Researcher: How does a nanobody grip a surface where acidic side chains, which are costly to pull out of water, lie beside aromatic rings? The target is a DUF6984 family protein from Achromobacter.

Target sequence: MMRKLRAAEIGFLKKMIECSGCERKISWPLEDLLVEEMDDGDMGSLSFVSEKSCRALGEDIAKTEFFDKDGILVLVTLSLDNYGDLFEMDVWKTDFSRLIAFPIV

Starting nanobody: QVQLVETGGGSVQAGDSLTLSCAASERIDSAYSIGWYRQVPGKEREPVAALAIKFGLINYADSVEGRFTISRDNAKNTMYLRMSSLKPEDTAVYYCAAKILSRGSPSKLYWGQGTQVTVSS

Backbone model:
Amino acid sequence: MMRKLRAAEIGFLKKMIECSGCERKISWPLEDLLVEEMDDGDMGSLSFVSEKSCRALGEDIAKTEFFDKDGILVLVTLSLDNYGDLFEMDVWKTDFSRLIAFPIV
Amino acid sequence: QVQLVETGGGSVQAGDSLTLSCAASERIDSAYSIGWYRQVPGKEREPVAALAIKFGLINYADSVEGRFTISRDNAKNTMYLRMSSLKPEDTAVYYCAAKILSRGSPSKLYWGQGTQVTVSS
Repeated sequence: MMRKLRAAEIGFLKKMIECSGCERKISWPLEDLLVEEMDDGDMGSLSFVSEKSCRALGEDIAKTEFFDKDGILVLVTLSLDNYGDLFEMDVWKTDFSRLIAFPIV
Repeated sequence: QVQLVETGGGSVQAGDSLTLSCAASERIDSAYSIGWYRQVPGKEREPVAALAIKFGLINYADSVEGRFTISRDNAKNTMYLRMSSLKPEDTAVYYCAAKILSRGSPSKLYWGQGTQVTVSS
């Protein structure tokens, strides 16, 4: 099911890109992007929708970690596709339980 | 399409050891994470051990720390759970899980079919 990013997701993504030191990609209008929630146990992972053909996974541009509200460590990886567009935000909560909330930035 | 197949379950006595294996149909060294869960009938599935491959981190549930060891053999494309000092409370169906990167599509969380472990007092 395609949807736009939520405000908390936009804030988290901007901070993640900023803190990684890879600011060259911050110019994307995150507010206009479409995402799908991944079927991974509601851990918060998102795939970025694209109309481009022959799309493939490219480079990882950022990694971060935070503690969810229940104190469980969460690991996040952000990747681009082969066109340099956002591909996937992988969110792994280390006990495999549901993500309660992205941190407020 | 990824398949995970658990083997090595069975019935043992308290204090015994068992090693579970999980063979994957795709390479697990490119996964985000791999792990083991267990479920007692009528209860929610609970985590046992997990390895965050991209971060090099291992987490164990408090109830198994010091007794269980997660590992992997990339050449055999297999992950393991070595269980020692087994207790009746470890009786459950054990599932392996992996979140695996895919070349042309988003990564996906995969589950095995489960293997029964029964520990008698």

Modeller: Every structure and outcome here is computed, with each change judged from a predicted interface rather than a measurement. Numbering is sequential along each chain, not by an antibody scheme. Each trial alters the template, meaning the best design so far.

Researcher: In CDR1, Tyr32 lies against target Thr77, Glu88 and Asp90, hydrogen-bonding to Glu88. What does Tyr32Arg do?

Modeller: It ranks about level with the template and is not kept. Arginine forms salt bridges with target Asp60 and Glu88, perhaps just offsetting the lost ring packing.

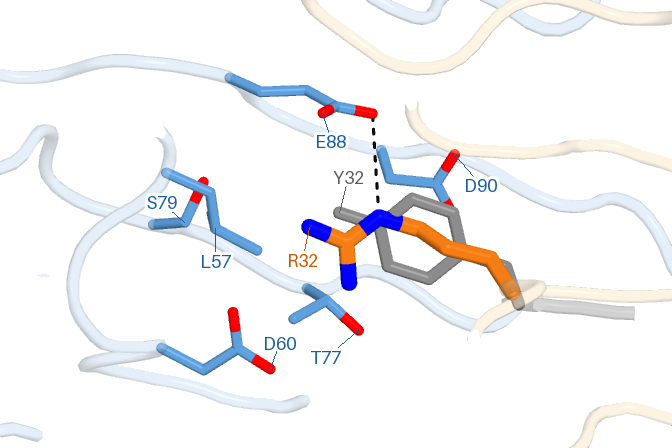
Tyr32Arg near target Asp60, Glu88 and Asp90, with the old side chain gray, the new one orange and target residues blue. Only one of the repeated predictions is pictured each time, with dashes for its possible hydrogen bonds; only those that persist from model to model count as bonds in the text.

Researcher: And Pro106Val+Leu109Ile in CDR3? The proline touches target Met38 and Ser47, the leucine target Asp40.

Modeller: The pair ranks lower. No reliable pose emerges, so contacts cannot explain why.

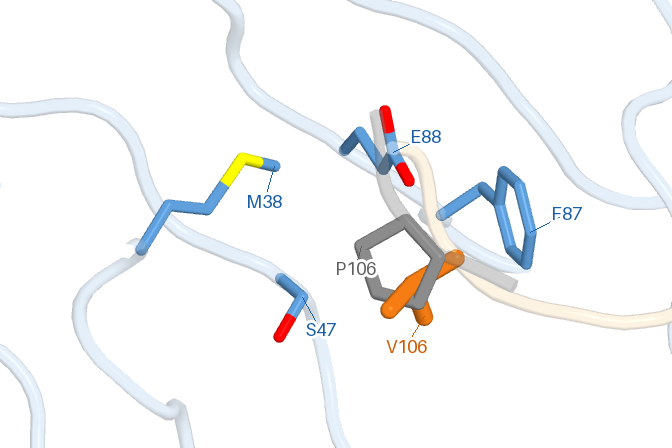
Pro106Val beside target Met38, Ser47, Phe87 and Glu88.

Researcher: What about Tyr32Leu+Leu101Arg+Pro106Gly+Ser107Thr? In CDR3, Leu101 touches target Leu57, and Ser107 hydrogen-bonds to target Glu88.

Modeller: This ranks higher and becomes the template. Arg101 keeps the leucine's contact and adds a salt bridge to target Asp60. Thr107 keeps the hydrogen bonds and, like Leu32, meets target Asp90, while Gly106 makes little contact. The new charge pair plausibly helps, but no change is isolated.

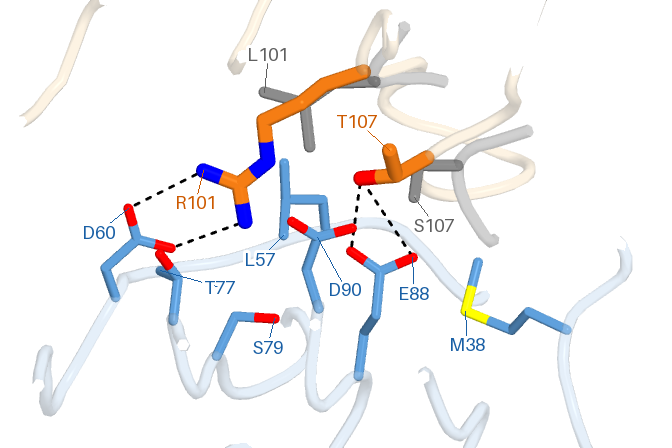
Ser107Thr and Leu101Arg with target Leu57, Asp60, Glu88 and Asp90.

Researcher: Ala52 in CDR2 rests on target Trp92. How does Ala52Arg fare?

Modeller: It scores below the template. Arginine reaches target Asp90 for a salt bridge, but binder Ala50 loses target Trp92 and binder Leu32 loses Asp90. The extra bulk probably unsettles neighbouring packing.

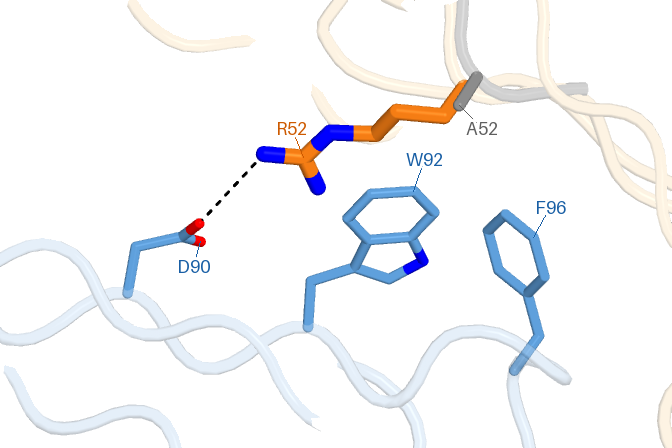
Ala52Arg near target Asp90, Trp92 and Phe96, with the old binder overlaid on the new pose.

Researcher: Ser33 in CDR1 also touches target Trp92. What happens with Ser33Ile?

Modeller: It is predicted to bind worse. Isoleucine contacts both target Trp92 and Phe96, yet binder Ala50 and Leu32 lose those same contacts. A branched side chain may crowd this spot.

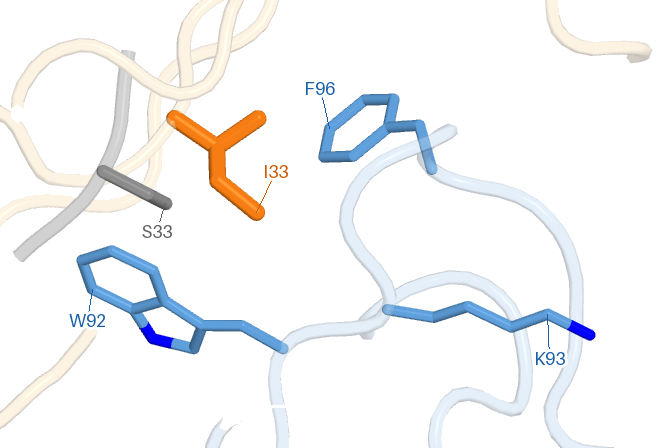
Ser33Ile beside target Trp92, Lys93 and Phe96.

Researcher: Take Ala52Arg+Ile53Val+Phe55Ser+Leu57Pro, all in CDR2. Binder Phe55 and Leu57 lie on target Leu75, Phe55 also meets target Lys63, and Ile53 has no steady partner.

Modeller: That ranks lower. Arg52 stays on target Trp92, Pro57 touches target Trp92 and Thr94, and Val53 and Ser55 hold no lasting contact. Losing the phenyl ring may hurt, though Ala52Arg alone already lowers the ranking.

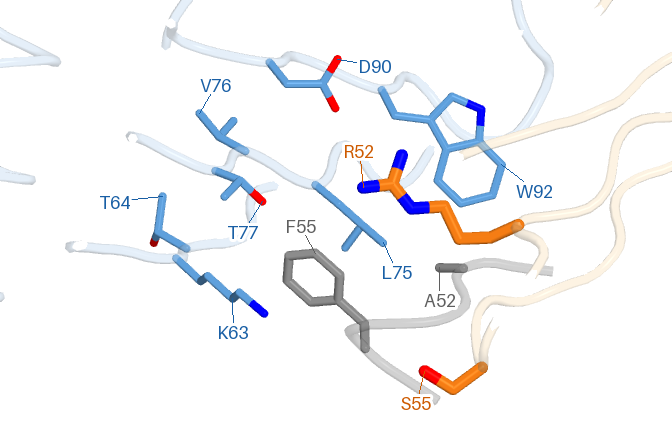
Ala52Arg and Phe55Ser with target Lys63, Leu75, Asp90 and Trp92.

Researcher: And Ala52Arg+Phe55Thr+Leu57Ala+Gly104Pro? Gly104 in CDR3 only grazes target Arg55 and Phe87.

Modeller: It is a far poorer predicted binder, with no dependable pose. Stripping hydrophobic groups from CDR2 while stiffening CDR3 could be responsible, but there are no contacts to confirm it.

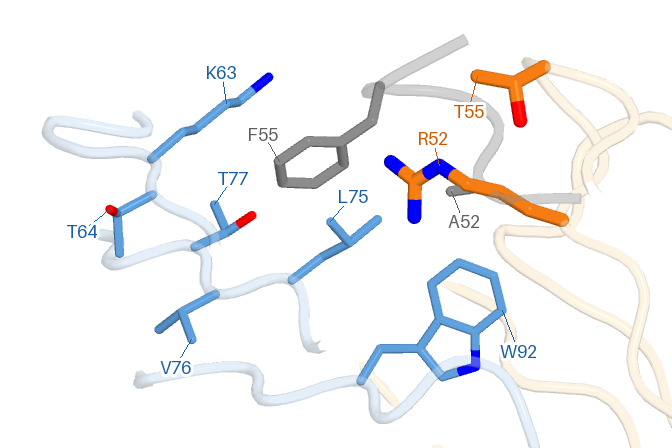
Ala52Arg and Phe55Thr near target Lys63, Leu75 and Trp92.

Researcher: Lys99 in CDR3 pairs with target Asp40 and Asp90, hydrogen-bonds to target Ser45 and the Val91 backbone, and leans on target Trp92. What does Lys99Val do?

Modeller: It scores far below the template, and the pose becomes uncertain. Valine has neither lysine's reach nor its charge, so those acids probably go without a partner.

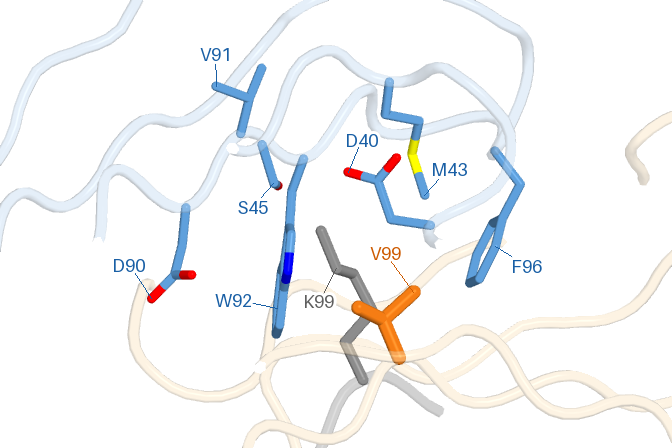
Lys99Val among target Asp40, Ser45, Asp90, Val91 and Trp92.

Researcher: What of Ser33Gln+Ala52Phe+Phe55Ala+Lys99Leu? Apart from Phe55, the old residues all touch target Trp92.

Modeller: It ranks far lower, again without a trustworthy pose. Removing the lysine could suffice, although the other changes may contribute.

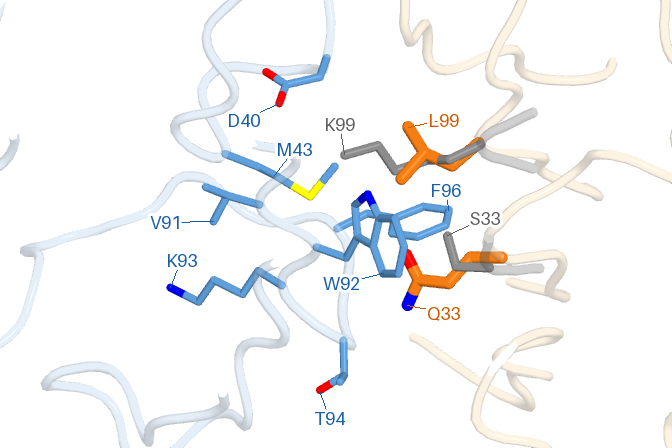
Lys99Leu and Ser33Gln near target Asp40, Trp92 and Phe96.

Researcher: Leu32Tyr+Ser33Asn+Arg101Leu+Thr107Ser alters residues touching target Asp90, Trp92, Asp60 and Glu88. How does it compare?

Modeller: Predicted binding is worse. Tyr32 and Ser107 hydrogen-bond to target Glu88, and Asn33 stays on target Trp92. However, the salt bridge from position 101 disappears, as does binder Arg103's backbone bond to target Leu57. Those losses may outweigh the gains.

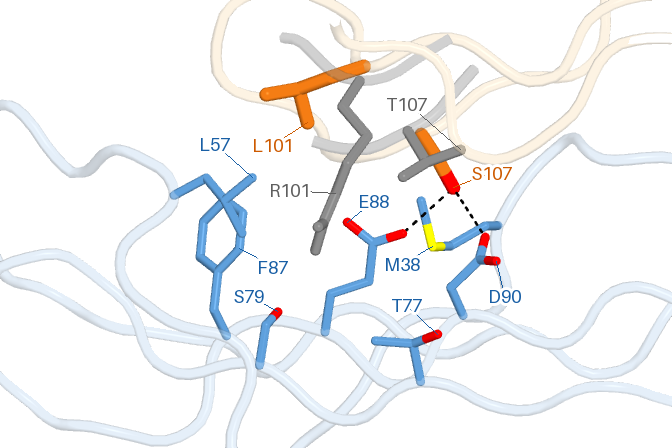
Arg101Leu and Thr107Ser with target Leu57, Glu88 and Asp90.

Researcher: Ser105 in CDR3 has no persistent contact with the target. What about Ser105Val?

Modeller: It ranks far higher and becomes the template. Valine only brushes target Phe87 and Glu88, but the pose shifts, bringing binder Leu32 onto target Trp92 and binder Ser33 onto target Phe96. Its own contacts don't explain the gain; its branching may favor a loop shape that seats the nanobody better.

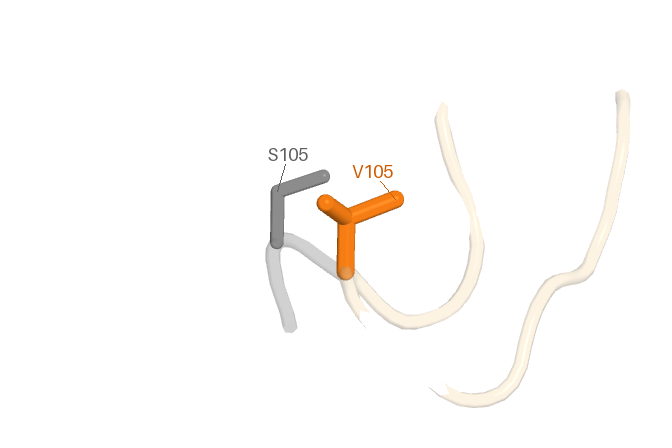
Ser105Val, with no target residue near enough to draw.

Researcher: And Arg103Phe+Gly104Leu? Arg103 bonds backbone to backbone with target Leu57, while Gly104 skims target Arg55 and Ala56.

Modeller: This scores below the template. Phe103 keeps the backbone bond and adds packing against target Ala56, while Leu104 still hardly touches. The contacts leave this unexplained, though lost charge or flexibility might matter.

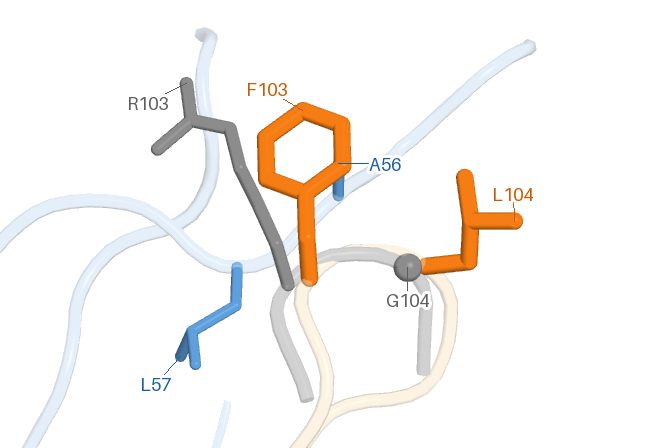
Arg103Phe and Gly104Leu beside target Ala56 and Leu57.

Researcher: Binder Thr107 holds target Glu88 through backbone and side chain, and binder Lys108 grazes target Ser47. What follows from Thr107Gln+Lys108Asn?

Modeller: The design is predicted to bind far worse. Asn108 hydrogen-bonds to target Ser45 and Asp90, but Gln107 lets go of Glu88. The new bonds apparently cannot make up for that attachment and the lost positive charge.

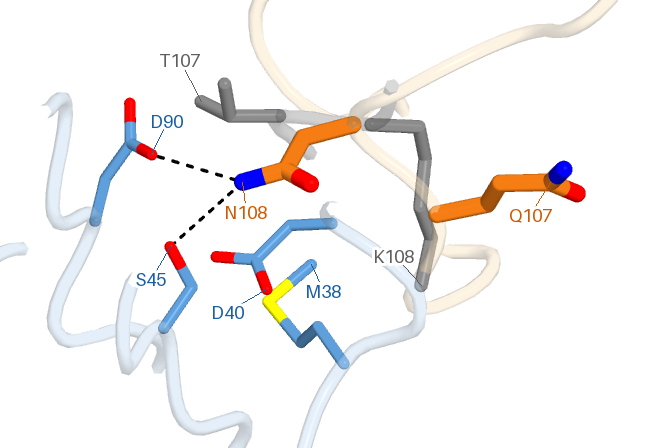
Thr107Gln and Lys108Asn near target Met38, Ser45 and Asp90, with the old binder overlaid on the new pose.

Researcher: How about Asn59Gly+Gly106Val? Asn59 in CDR2 touches target Asp95, and Gly106 lightly meets target Leu57, Phe87 and Glu88.

Modeller: It ranks far lower. Gly59 loses contact, and Val106 settles against target Met38, Ser47 and Phe87. The pose shifts, and binder Leu32 and Ser33 leave target Trp92 and Phe96, respectively. Valine may act as a wedge, though either change could be responsible.

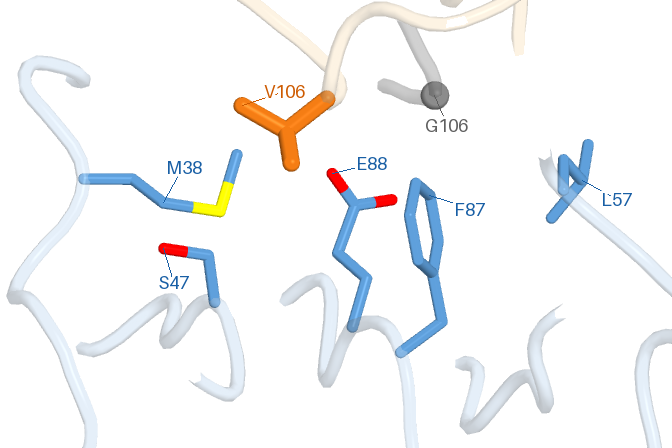
Gly106Val among target Met38, Ser47, Phe87 and Glu88.

Researcher: And Ser33Ala+Lys108Arg? Ser33 now rests on target Trp92 and Phe96, while Lys108 scarcely reaches target Ser47.

Modeller: This scores above the template and replaces it. Ala33 keeps both aromatic contacts, and Arg108 lies against target Met38 and forms a salt bridge with target Glu88. A small nonpolar group should suit the rings, and arginine the acid, but their contributions can't be separated.

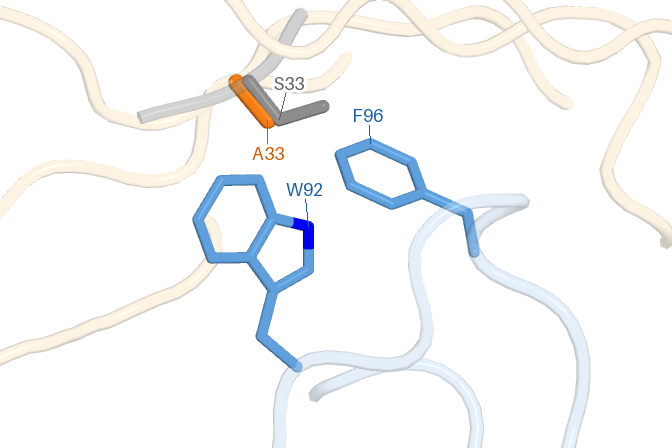
Ser33Ala beside target Trp92 and Phe96.

Researcher: Consider Ala52Leu+Arg101Lys+Ser102Asn+Thr107Ser. The old residues meet target Trp92, Asp60, Leu57 (faintly) and Glu88, respectively.

Modeller: That is a far poorer predicted binder. The CDR3 replacements keep their contacts and Leu52 adds target Thr94, but binder Ala50 loses target Asp95 and binder Leu109 loses target Phe96. Bulk at 52 is a suspect, though these modest differences hardly explain so large a drop.

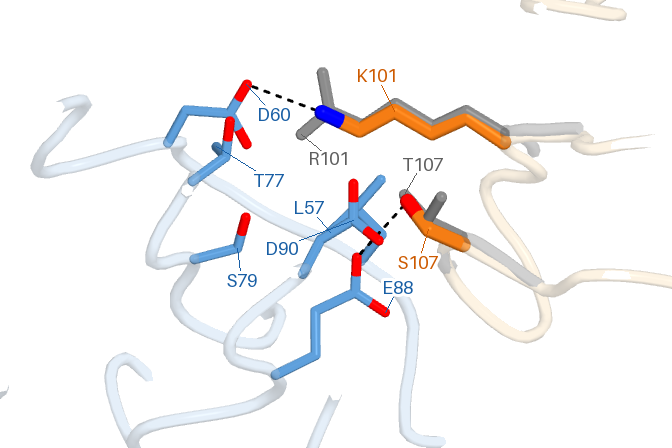
Thr107Ser and Arg101Lys with target Leu57, Asp60, Glu88 and Asp90.

Researcher: What does Leu32Tyr+Arg101Leu do? Leu32 sits on target Trp92, and Arg101 engages target Leu57 and Asp60.

Modeller: It ranks far lower. Leu101 keeps the packing but cannot form the salt bridge. The pose shifts, with Tyr32 on target Thr77 and Asp90 and binder Ala33 off target Phe96. Both the charge pair and the aromatic packing probably matter.

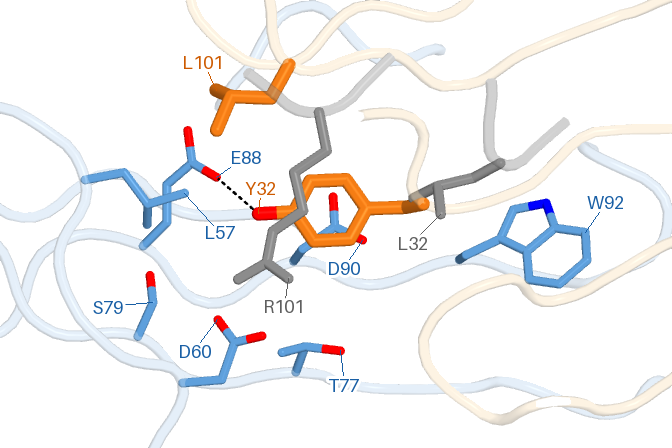
Arg101Leu and Leu32Tyr near target Leu57, Asp60, Thr77, Asp90 and Trp92.

Researcher: Which design is best overall?

Modeller: The one carrying Tyr32Leu+Ser33Ala+Leu101Arg+Ser105Val+Pro106Gly+Ser107Thr+Lys108Arg. It ranks far higher than the start, and its interface is predicted with confidence.

Final nanobody: QVQLVETGGGSVQAGDSLTLSCAASERIDSALAIGWYRQVPGKEREPVAALAIKFGLINYADSVEGRFTISRDNAKNTMYLRMSSLKPEDTAVYYCAAKIRSRGVGTRLYWGQGTQVTVSS

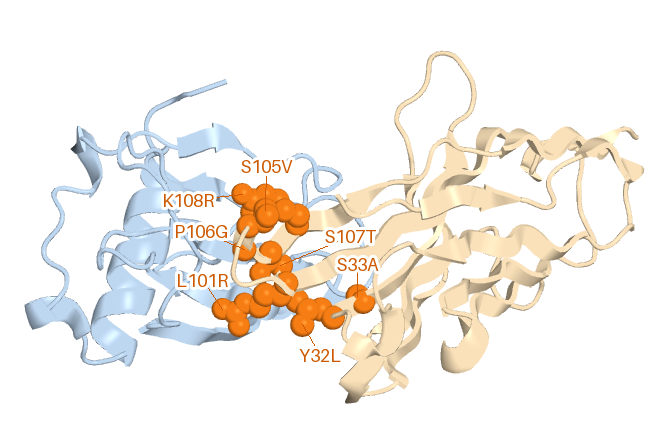
The final complex, with the target pale blue, the binder pale orange and side chains that differ from the start as orange spheres.

Researcher: So what does this target want from a binder?

Modeller: The predictions favor long, positive CDR3 side chains facing the target's acids: Lys99 at Asp90, Arg101 at Asp60 and Arg108 at Glu88, which binder Thr107 also hydrogen-bonds. Over the target's Trp92 and Phe96 patch they favor nonpolar groups, with leucine at binder position 32 and alanine at 33 and 52, supported by framework Tyr37. They also favor valine at 105, probably for loop shape, beside glycine at 106.

They argue against removing the charge at 99 or 101, enlarging 33 or 52, placing valine at 106, or giving up the hydrogen bonds at 107. Single changes support Lys99, Val105 and the size limits at 33 and 52, while the other preferences rest on combined changes and are less certain.